The target is a DUF1064 domain-containing protein from a marine sediment metagenome.

Target sequence: MNKYGAVRTFSALCGRQFDSKAEMRRAEELALMEKGDLIMDLEYQVKFVLCAKPRITITVDFKYYDCEKRLKVHEDVKGILTRDFRTKMAWLEQLHGIQVILSGNQDKLWKGY

Starting antibody Fv, numbered sequentially along each chain: VH: QVQLQESGAELVRPGASVKLSCKASGYTSRLLKINWVKQRPGQGLEWIGNISPRRDTVNYNQKFKDKATLTVDKSSNTAYIQLSSPTSEDSAVYYCTRLGSIAWYWGQGTTLTVSA VL: DIQLTQSPALMSASPGEKVTMTCSASSSVKAVYWYQQKPRSSPKPWIYLSSRLLSGVPARFSGSGSGTSYSLTISSMEAEDAATYYCQQIFNTPQTFGGGTKLELK

Predicted starting complex, target first:
Amino acid sequence: MNKYGAVRTFSALCGRQFDSKAEMRRAEELALMEKGDLIMDLEYQVKFVLCAKPRITITVDFKYYDCEKRLKVHEDVKGILTRDFRTKMAWLEQLHGIQVILSGNQDKLWKGY
Amino acid sequence: QVQLQESGAELVRPGASVKLSCKASGYTSRLLKINWVKQRPGQGLEWIGNISPRRDTVNYNQKFKDKATLTVDKSSNTAYIQLSSPTSEDSAVYYCTRLGSIAWYWGQGTTLTVSA
Amino acid sequence: DIQLTQSPALMSASPGEKVTMTCSASSSVKAVYWYQQKPRSSPKPWIYLSSRLLSGVPARFSGSGSGTSYSLTISSMEAEDAATYYCQQIFNTPQTFGGGTKLELK
Repeated sequence: MNKYGAVRTFSALCGRQFDSKAEMRRAEELALMEKGDLIMDLEYQVKFVLCAKPRITITVDFKYYDCEKRLKVHEDVKGILTRDFRTKMAWLEQLHGIQVILSGNQDKLWKGY
Repeated sequence: QVQLQESGAELVRPGASVKLSCKASGYTSRLLKINWVKQRPGQGLEWIGNISPRRDTVNYNQKFKDKATLTVDKSSNTAYIQLSSPTSEDSAVYYCTRLGSIAWYWGQGTTLTVSA
Repeated sequence: DIQLTQSPALMSASPGEKVTMTCSASSSVKAVYWYQQKPRSSPKPWIYLSSRLLSGVPARFSGSGSGTSYSLTISSMEAEDAATYYCQQIFNTPQTFGGGTKLELK
């Protein structure tokens, strides 16, 4: 269990470990979508440097190209959205124009960012 | 939501080439990767192959490589399967399918009957 | 080619009975889909990635398994569940389907 209480899980489908069941399940859905050509160039745990000194980074769970919309997507699965992560997402958008799409707890409407 | 509209039922003589179609419709859906599936009564389902307009690739089940030709018309969002030299063994329902997100959307099926 | 063998080919169940059907792969697969098909209709996606229910599928359905052995379970049979169920694998080429399990209401 990591520091946020999530259980690390292995996906045989993706051939790797994920920090939570929610992240793993989304990763498996994205792998399926890549198989069907809905997305391409799926990457995991994509790191961006926000500041060099002091060193501040954000790691986004997934990056891929959406073949229908013809645009890159940066996606992060969150059960708990910390203030620190909100700040880093806004910073990333300011620096690079990257808007992170939040996903996770499918049983609750996620309206905060 | 993507909908796949297949062409109407066909009755053909043995040997008369036939071409079946599958058109994506609904919202702004694109054709993307289209699979074709054959279902004979009592025989279950068989994957024929798929075609990816974006990758310009076609993959065939080896059983069907000399029977089926898959093509696509990108401008009309229509995929085709052409069956060469049909025999009674080609009498079946032919489905096209496309991944919507996590579920495969299926066309309604086209019944092909090859007369004896 | 990966052969998917479904068992039994035909079964009957009374309302309220637990139903379990299987899908065995000739070699390991990453996951299976399950489809429900009723007469004169195309197959409907029912379970994806072996265990995840599609939207609108009743909670009495479940899927499980890994590697070469997969199953679909109905915890309590209802009349509307009478149909033919197919498993499919898509991660190995050629994609393959099982032969189907026809489930009838007793």

None of these binders was made or tested; all structures and outcomes are predictions.

## Variant 1

With VH R54S in CDR-H2 and VL Y33N in CDR-L1, the design ranked about the same as the start, which was retained. The shorter side chains gave up packing against target C67 and L32, respectively. The pose shifted and brought CDR-H3 and VL Y48 against target W110, which may have offset those losses.

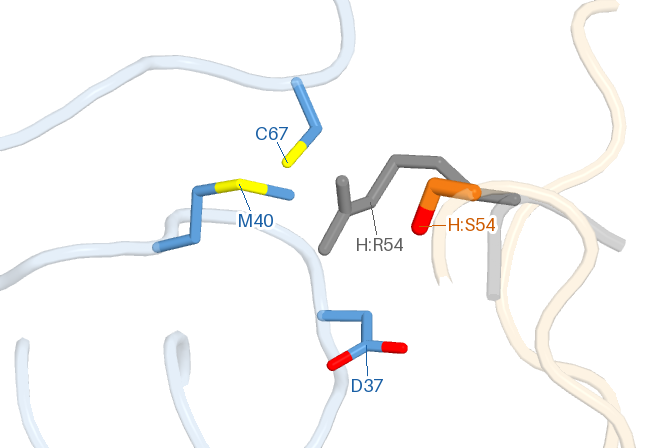
VH R54S near target D37, M40 and C67, with the old side chain gray, the new one orange and target residues blue. In every panel, a dashed line is a polar contact in that particular model; the text goes by what most predictions agree on, which may be fewer bonds.

## Variant 2

Pairing VL K30R in CDR-L1 with VL R52K in CDR-L2 ranked far worse. Arginine 52 had bridged target E28 and E29 while lying against target R25 and hydrogen-bonding to its backbone; lysine kept only the E28 salt bridge. Although VL R30 gained a hydrogen bond to target L13, charge alone seemed a poor substitute for the branched guanidinium at 52.

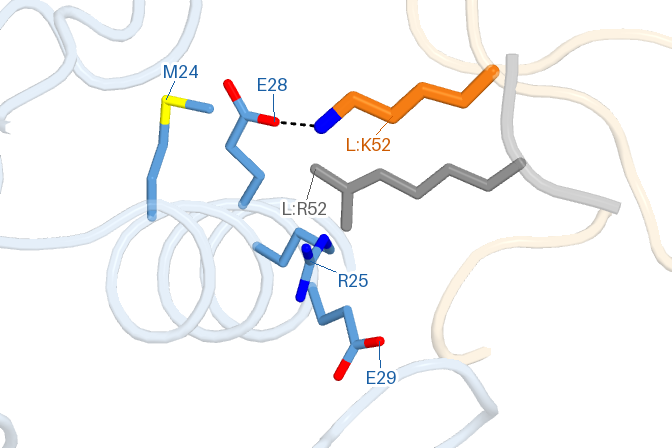
VL R52K beside target R25, E28 and E29.

## Variant 3

VH R30D in CDR-H1 and VL I90Q in CDR-L3 gave a design predicted to bind more weakly. Aspartate removed a like-charge pairing with target R70, and VL Q90 made a backbone hydrogen bond with target K35. However, the pose moved and VH R98 lost its salt bridge to target E68, perhaps the greater cost.

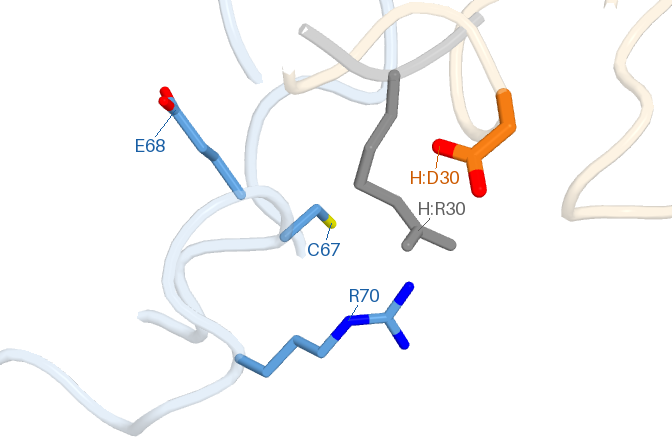
VH R30D near target C67, E68 and R70.

## Variant 4

The design carrying VL Y48F in the framework and VL L49Y in CDR-L2 ranked much lower. Phenylalanine lacked the hydroxyl for hydrogen bonding to target E29, and tyrosine added bulk where leucine had met target L13 and E28. The complex could not be modelled reliably, so either explanation remained tentative.

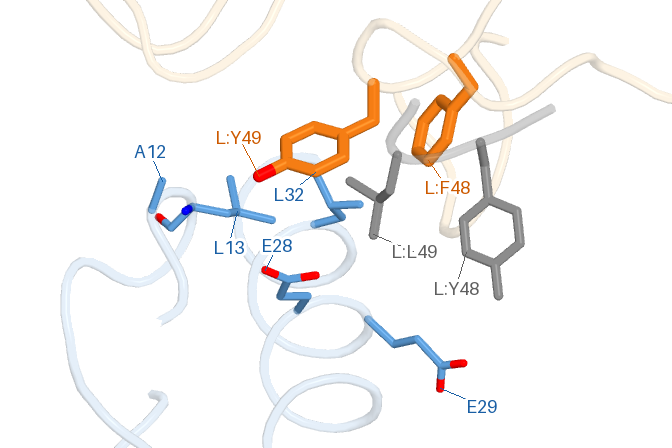
VL L49Y and Y48F with target L13, E28, E29 and L32.

## Variant 5

VH L99V in CDR-H3 plus VL Y33M left the ranking essentially unchanged and was not kept. Leucine had covered target L32, M33, G36 and L38, whereas valine only grazed L38, and methionine scarcely reached target L32. VH W104 picked up that target leucine, possibly compensating.

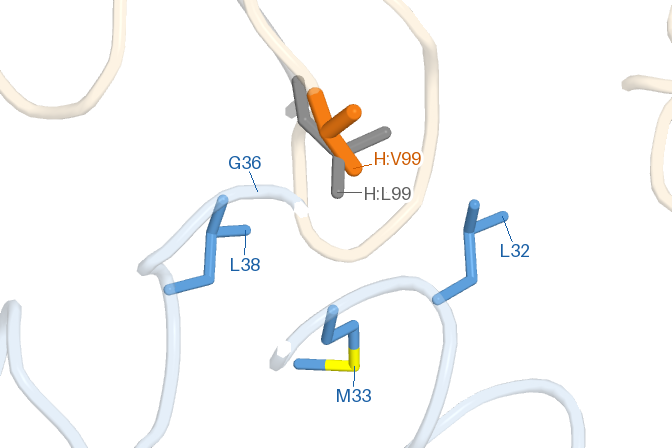
VH L99V facing target L32, M33, G36 and L38.

## Variant 6

A weaker binder was expected from VL Y33D with VL Y48Q. Aspartate lost the ring's packing against target L32; glutamine reached that leucine but gave up the hydrogen bond to target E29. Since other replacements at VL 33 had been tolerated, suspicion fell on the lost bond or the added negative charge.

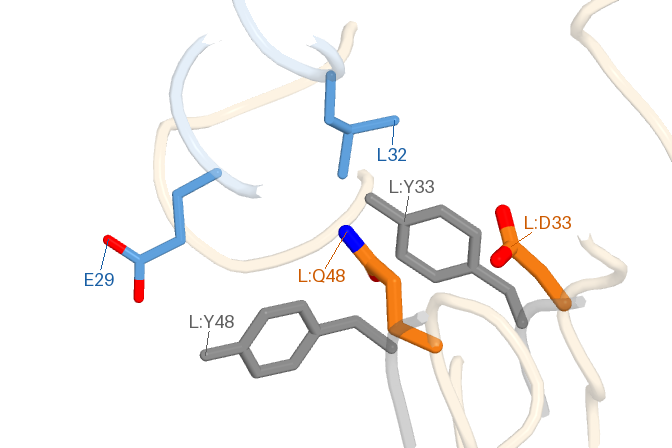
VL Y48Q and Y33D near target E29 and L32.

## Variant 7

With VH R54Y and R55K, both in CDR-H2, the design ranked better and became the best design so far. Lysine preserved the packing and salt bridge with target D37, while tyrosine let go of target C67 without finding a lasting partner. The contacts did not explain the gain.

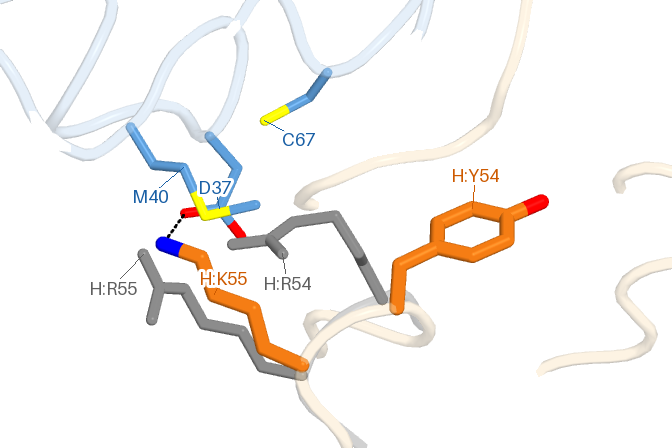
VH R55K and R54Y near target D37, M40 and C67.

## Variant 8

Combining VH S29A in CDR-H1 with the reversion VH Y54R ranked far worse than variant 7. Arginine formed a salt bridge with target D37 and lay against target M40 and C67. Meanwhile alanine lost a glancing contact with target E68, and VH K33 and L99 came off target G36 and L38, losses that may have outweighed the new contacts.

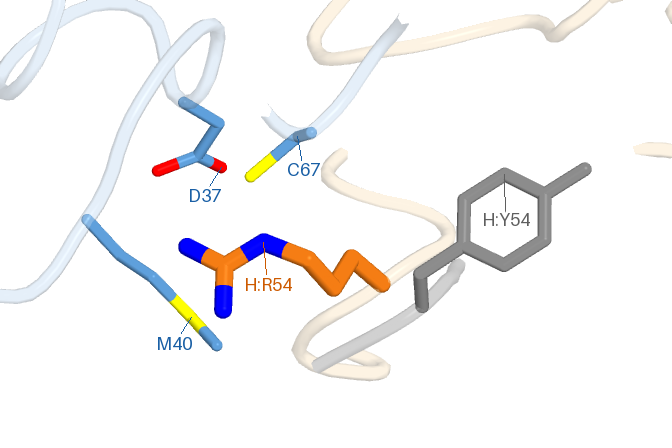
VH Y54R beside target D37, M40 and C67.

## Variant 9

The design with VH Y27V in CDR-H1 and VL R52D was predicted to bind much more weakly. Valine lost only a marginal contact with target E68, but aspartate abandoned all the arginine's interactions with target R25 and E28. Placing a carboxylate near the target's acidic helix was probably the larger problem.

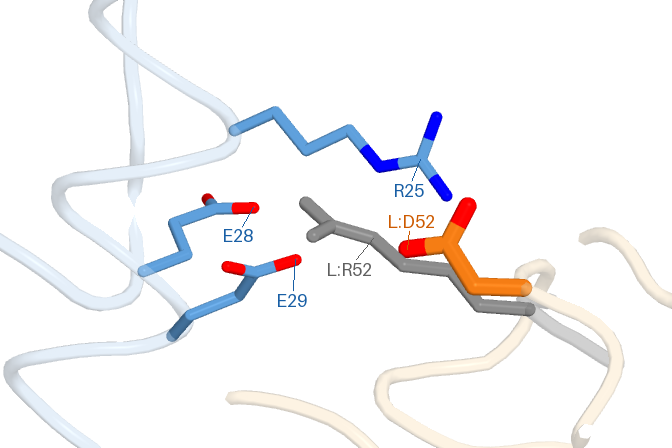
VL R52D opposite target R25, E28 and E29.

## Variant 10

VH S29Y, together with VH S101G and I102V in CDR-H3, ranked higher, and all three edits were carried forward. Tyrosine rested against target E68, which serine had hardly reached. Glycine still skimmed target M33 and L38, and valine maintained contact with target E29. The added aromatic packing was a plausible contributor, though no variant isolated it.

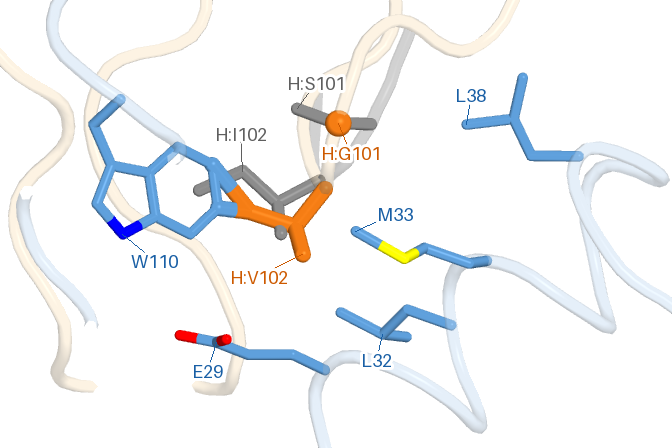
VH I102V and S101G near target E29, L32, M33 and L38.

## Variant 11

Against variant 10, VH L32M in CDR-H1 with VL Y48S ranked far lower. Methionine exchanged target D37 for E68, while VH Y29 lost its contact with that glutamate. Serine failed to replace the tyrosine's hydrogen bond to target E29, suggesting that a hydroxyl there needed the reach of the ring.

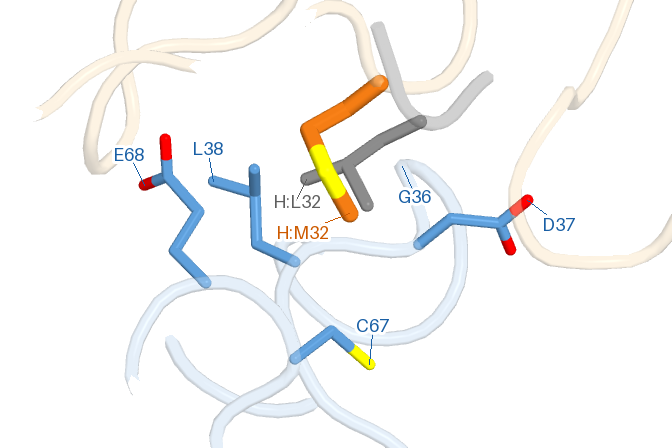
VH L32M among target D37, L38, C67 and E68.

## Variant 12

VH Y105T in CDR-H3 and VL I90V were expected to make a much weaker binder. Neither residue at VH 105 engaged the target consistently, and VL 90 remained peripheral. Yet the pose shifted, parting VH Y29 from target E68 and VH W104 from target G36, so the effect may have come indirectly through loop support.

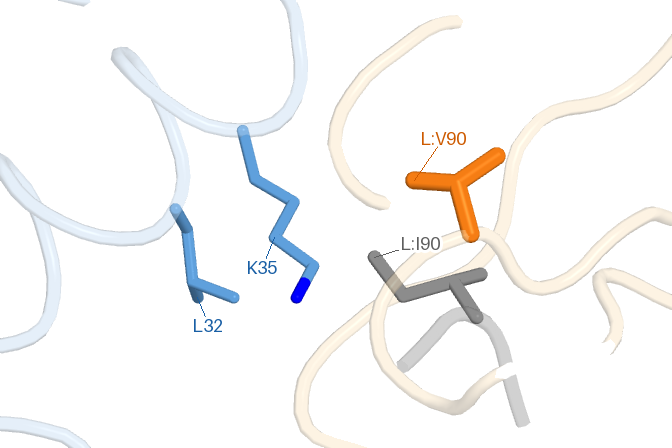
VL I90V near target L32 and K35.

## Variant 13

With VH L32V and VL R52N, the design ranked worse. The shorter valine held target L38 but no longer reached target D37 or C67. Asparagine, short and neutral, kept none of the arginine's contacts with target R25 and E28. Either loss could have contributed.

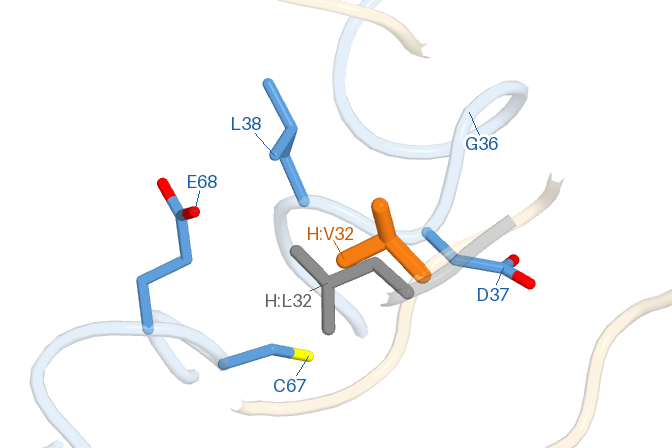
VH L32V beside target D37, L38 and C67.

## Variant 14

Much weaker binding was predicted for the combination of VL K30M, Y48G and R52S. These edits replaced the lysine lying against target L13 and removed both polar anchors on the helix bearing target R25, E28 and E29. No dependable binding geometry emerged, so new contacts could not be assessed.

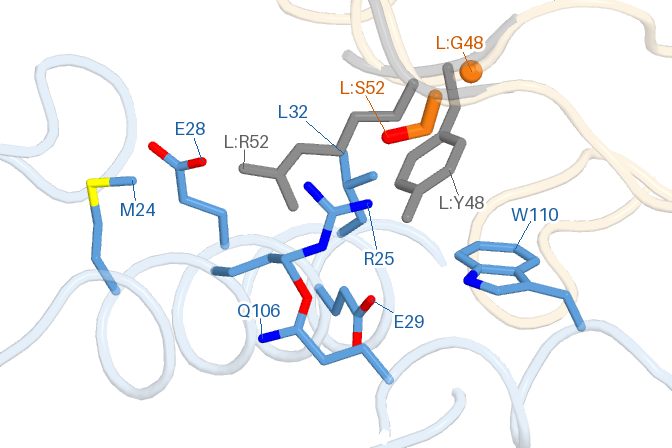
VL R52S and Y48G, superposed on the earlier design's pose, with target R25, E28 and E29.

## Variant 15

VH S52G in CDR-H2, VL S55D in CDR-L2 and VL I90W together ranked about level with variant 10, which stayed the best design so far. Tryptophan spread over target L32, K35 and G36, but glycine lost the hydrogen bond to target D37, and aspartate found no stable partner. CDR-H1 also shed some contacts, so gains and losses may have cancelled.

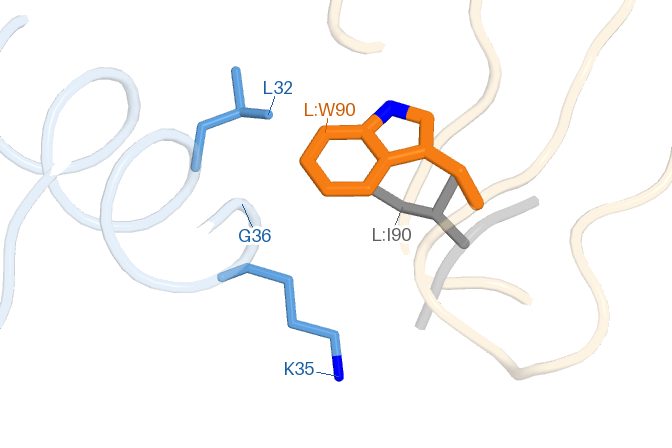
VL I90W beside target L32, K35 and G36.

## Variant 16

The design bearing VH T28Y and L32W in CDR-H1 plus VL R52Q ranked far worse. Tyrosine made no lasting contact, and tryptophan traded target D37 and L38 for E68. Glutamine hydrogen-bonded to target R25 but could not form the salt bridge with target E28, again suggesting a need for arginine.

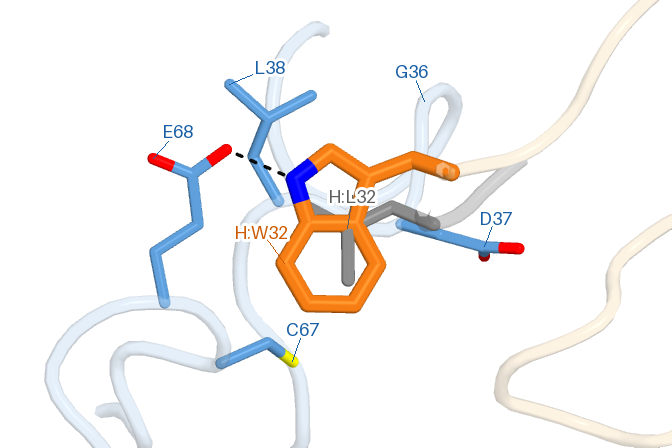
VH L32W near target D37, L38, C67 and E68.

## Variant 17

With VL A31S in CDR-L1 and VL F91W in CDR-L3, the design was predicted to bind more tightly and replaced variant 10. The larger indole kept target L13 and L32 and extended to target K35, while serine only brushed target L13. VL Y33 also regained target L32, and VL R52 its salt bridge to target E29, suggesting that the pair seated the VL loops more snugly.

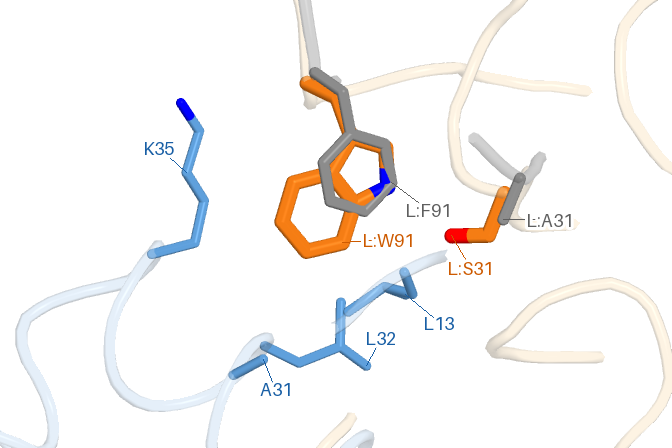
VL F91W and A31S with target L13, L32 and K35.

## Variant 18

VH K33L in CDR-H1 with VH Y54R made no clear difference to the ranking, and neither edit was adopted. Leucine still lay against target G36 and D37 but could not hydrogen-bond to the backbone of target K35. Arginine recovered contact with target C67, perhaps balancing that loss.

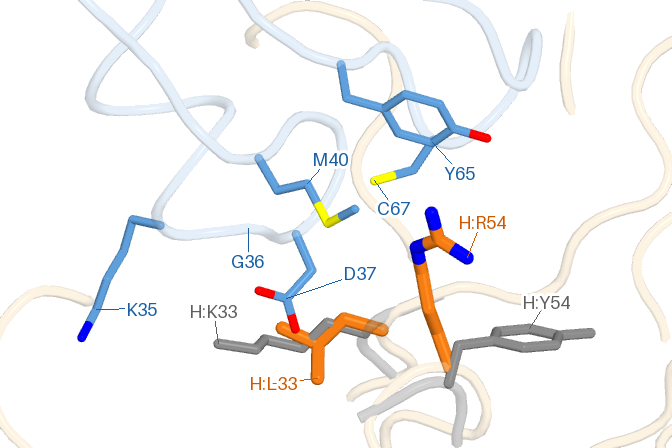
VH K33L and Y54R near target K35, G36, D37 and C67.

## The best design overall

Variant 17 ranked far better than the start. It carried VH S29Y, R54Y, R55K, S101G and I102V, with VL A31S and F91W.

Final sequence: VH: QVQLQESGAELVRPGASVKLSCKASGYTYRLLKINWVKQRPGQGLEWIGNISPYKDTVNYNQKFKDKATLTVDKSSNTAYIQLSSPTSEDSAVYYCTRLGGVAWYWGQGTTLTVSA VL: DIQLTQSPALMSASPGEKVTMTCSASSSVKSVYWYQQKPRSSPKPWIYLSSRLLSGVPARFSGSGSGTSYSLTISSMEAEDAATYYCQQIWNTPQTFGGGTKLELK

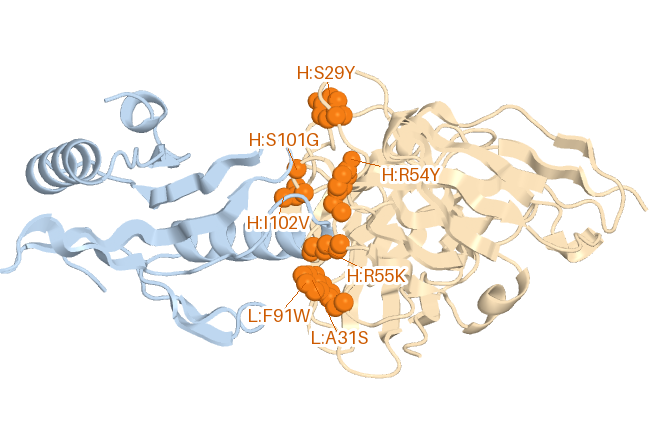
The final complex, with the target pale blue, the binder pale orange and side chains that differ from the start as orange spheres.

## What this target wants

The predictions favored long, polar side chains against the target helix bearing R25, E28 and E29: arginine at VL 52 for salt bridges and a backbone hydrogen bond, and tyrosine at VL 48 to reach E29. Every variant replacing either ranked lower, even with lysine or phenylalanine, although each carried other edits too.

Around target D37, L38, C67 and E68, they favored leucine at VH 32, with positive side chains at VH 55 and 98 to meet the carboxylates. Tyrosine at VH 29 against target E68 and tryptophan at VL 91 across target L13, L32 and K35 each arrived in an improved combination. VH 33, 52, 54 and 99 and VL 33 appeared more forgiving.

The predictions argued against shortening or neutralizing the VL anchors, reversing the charge at VL 52, or reshaping VH 32. New contacts seldom paid off when established ones were lost in exchange.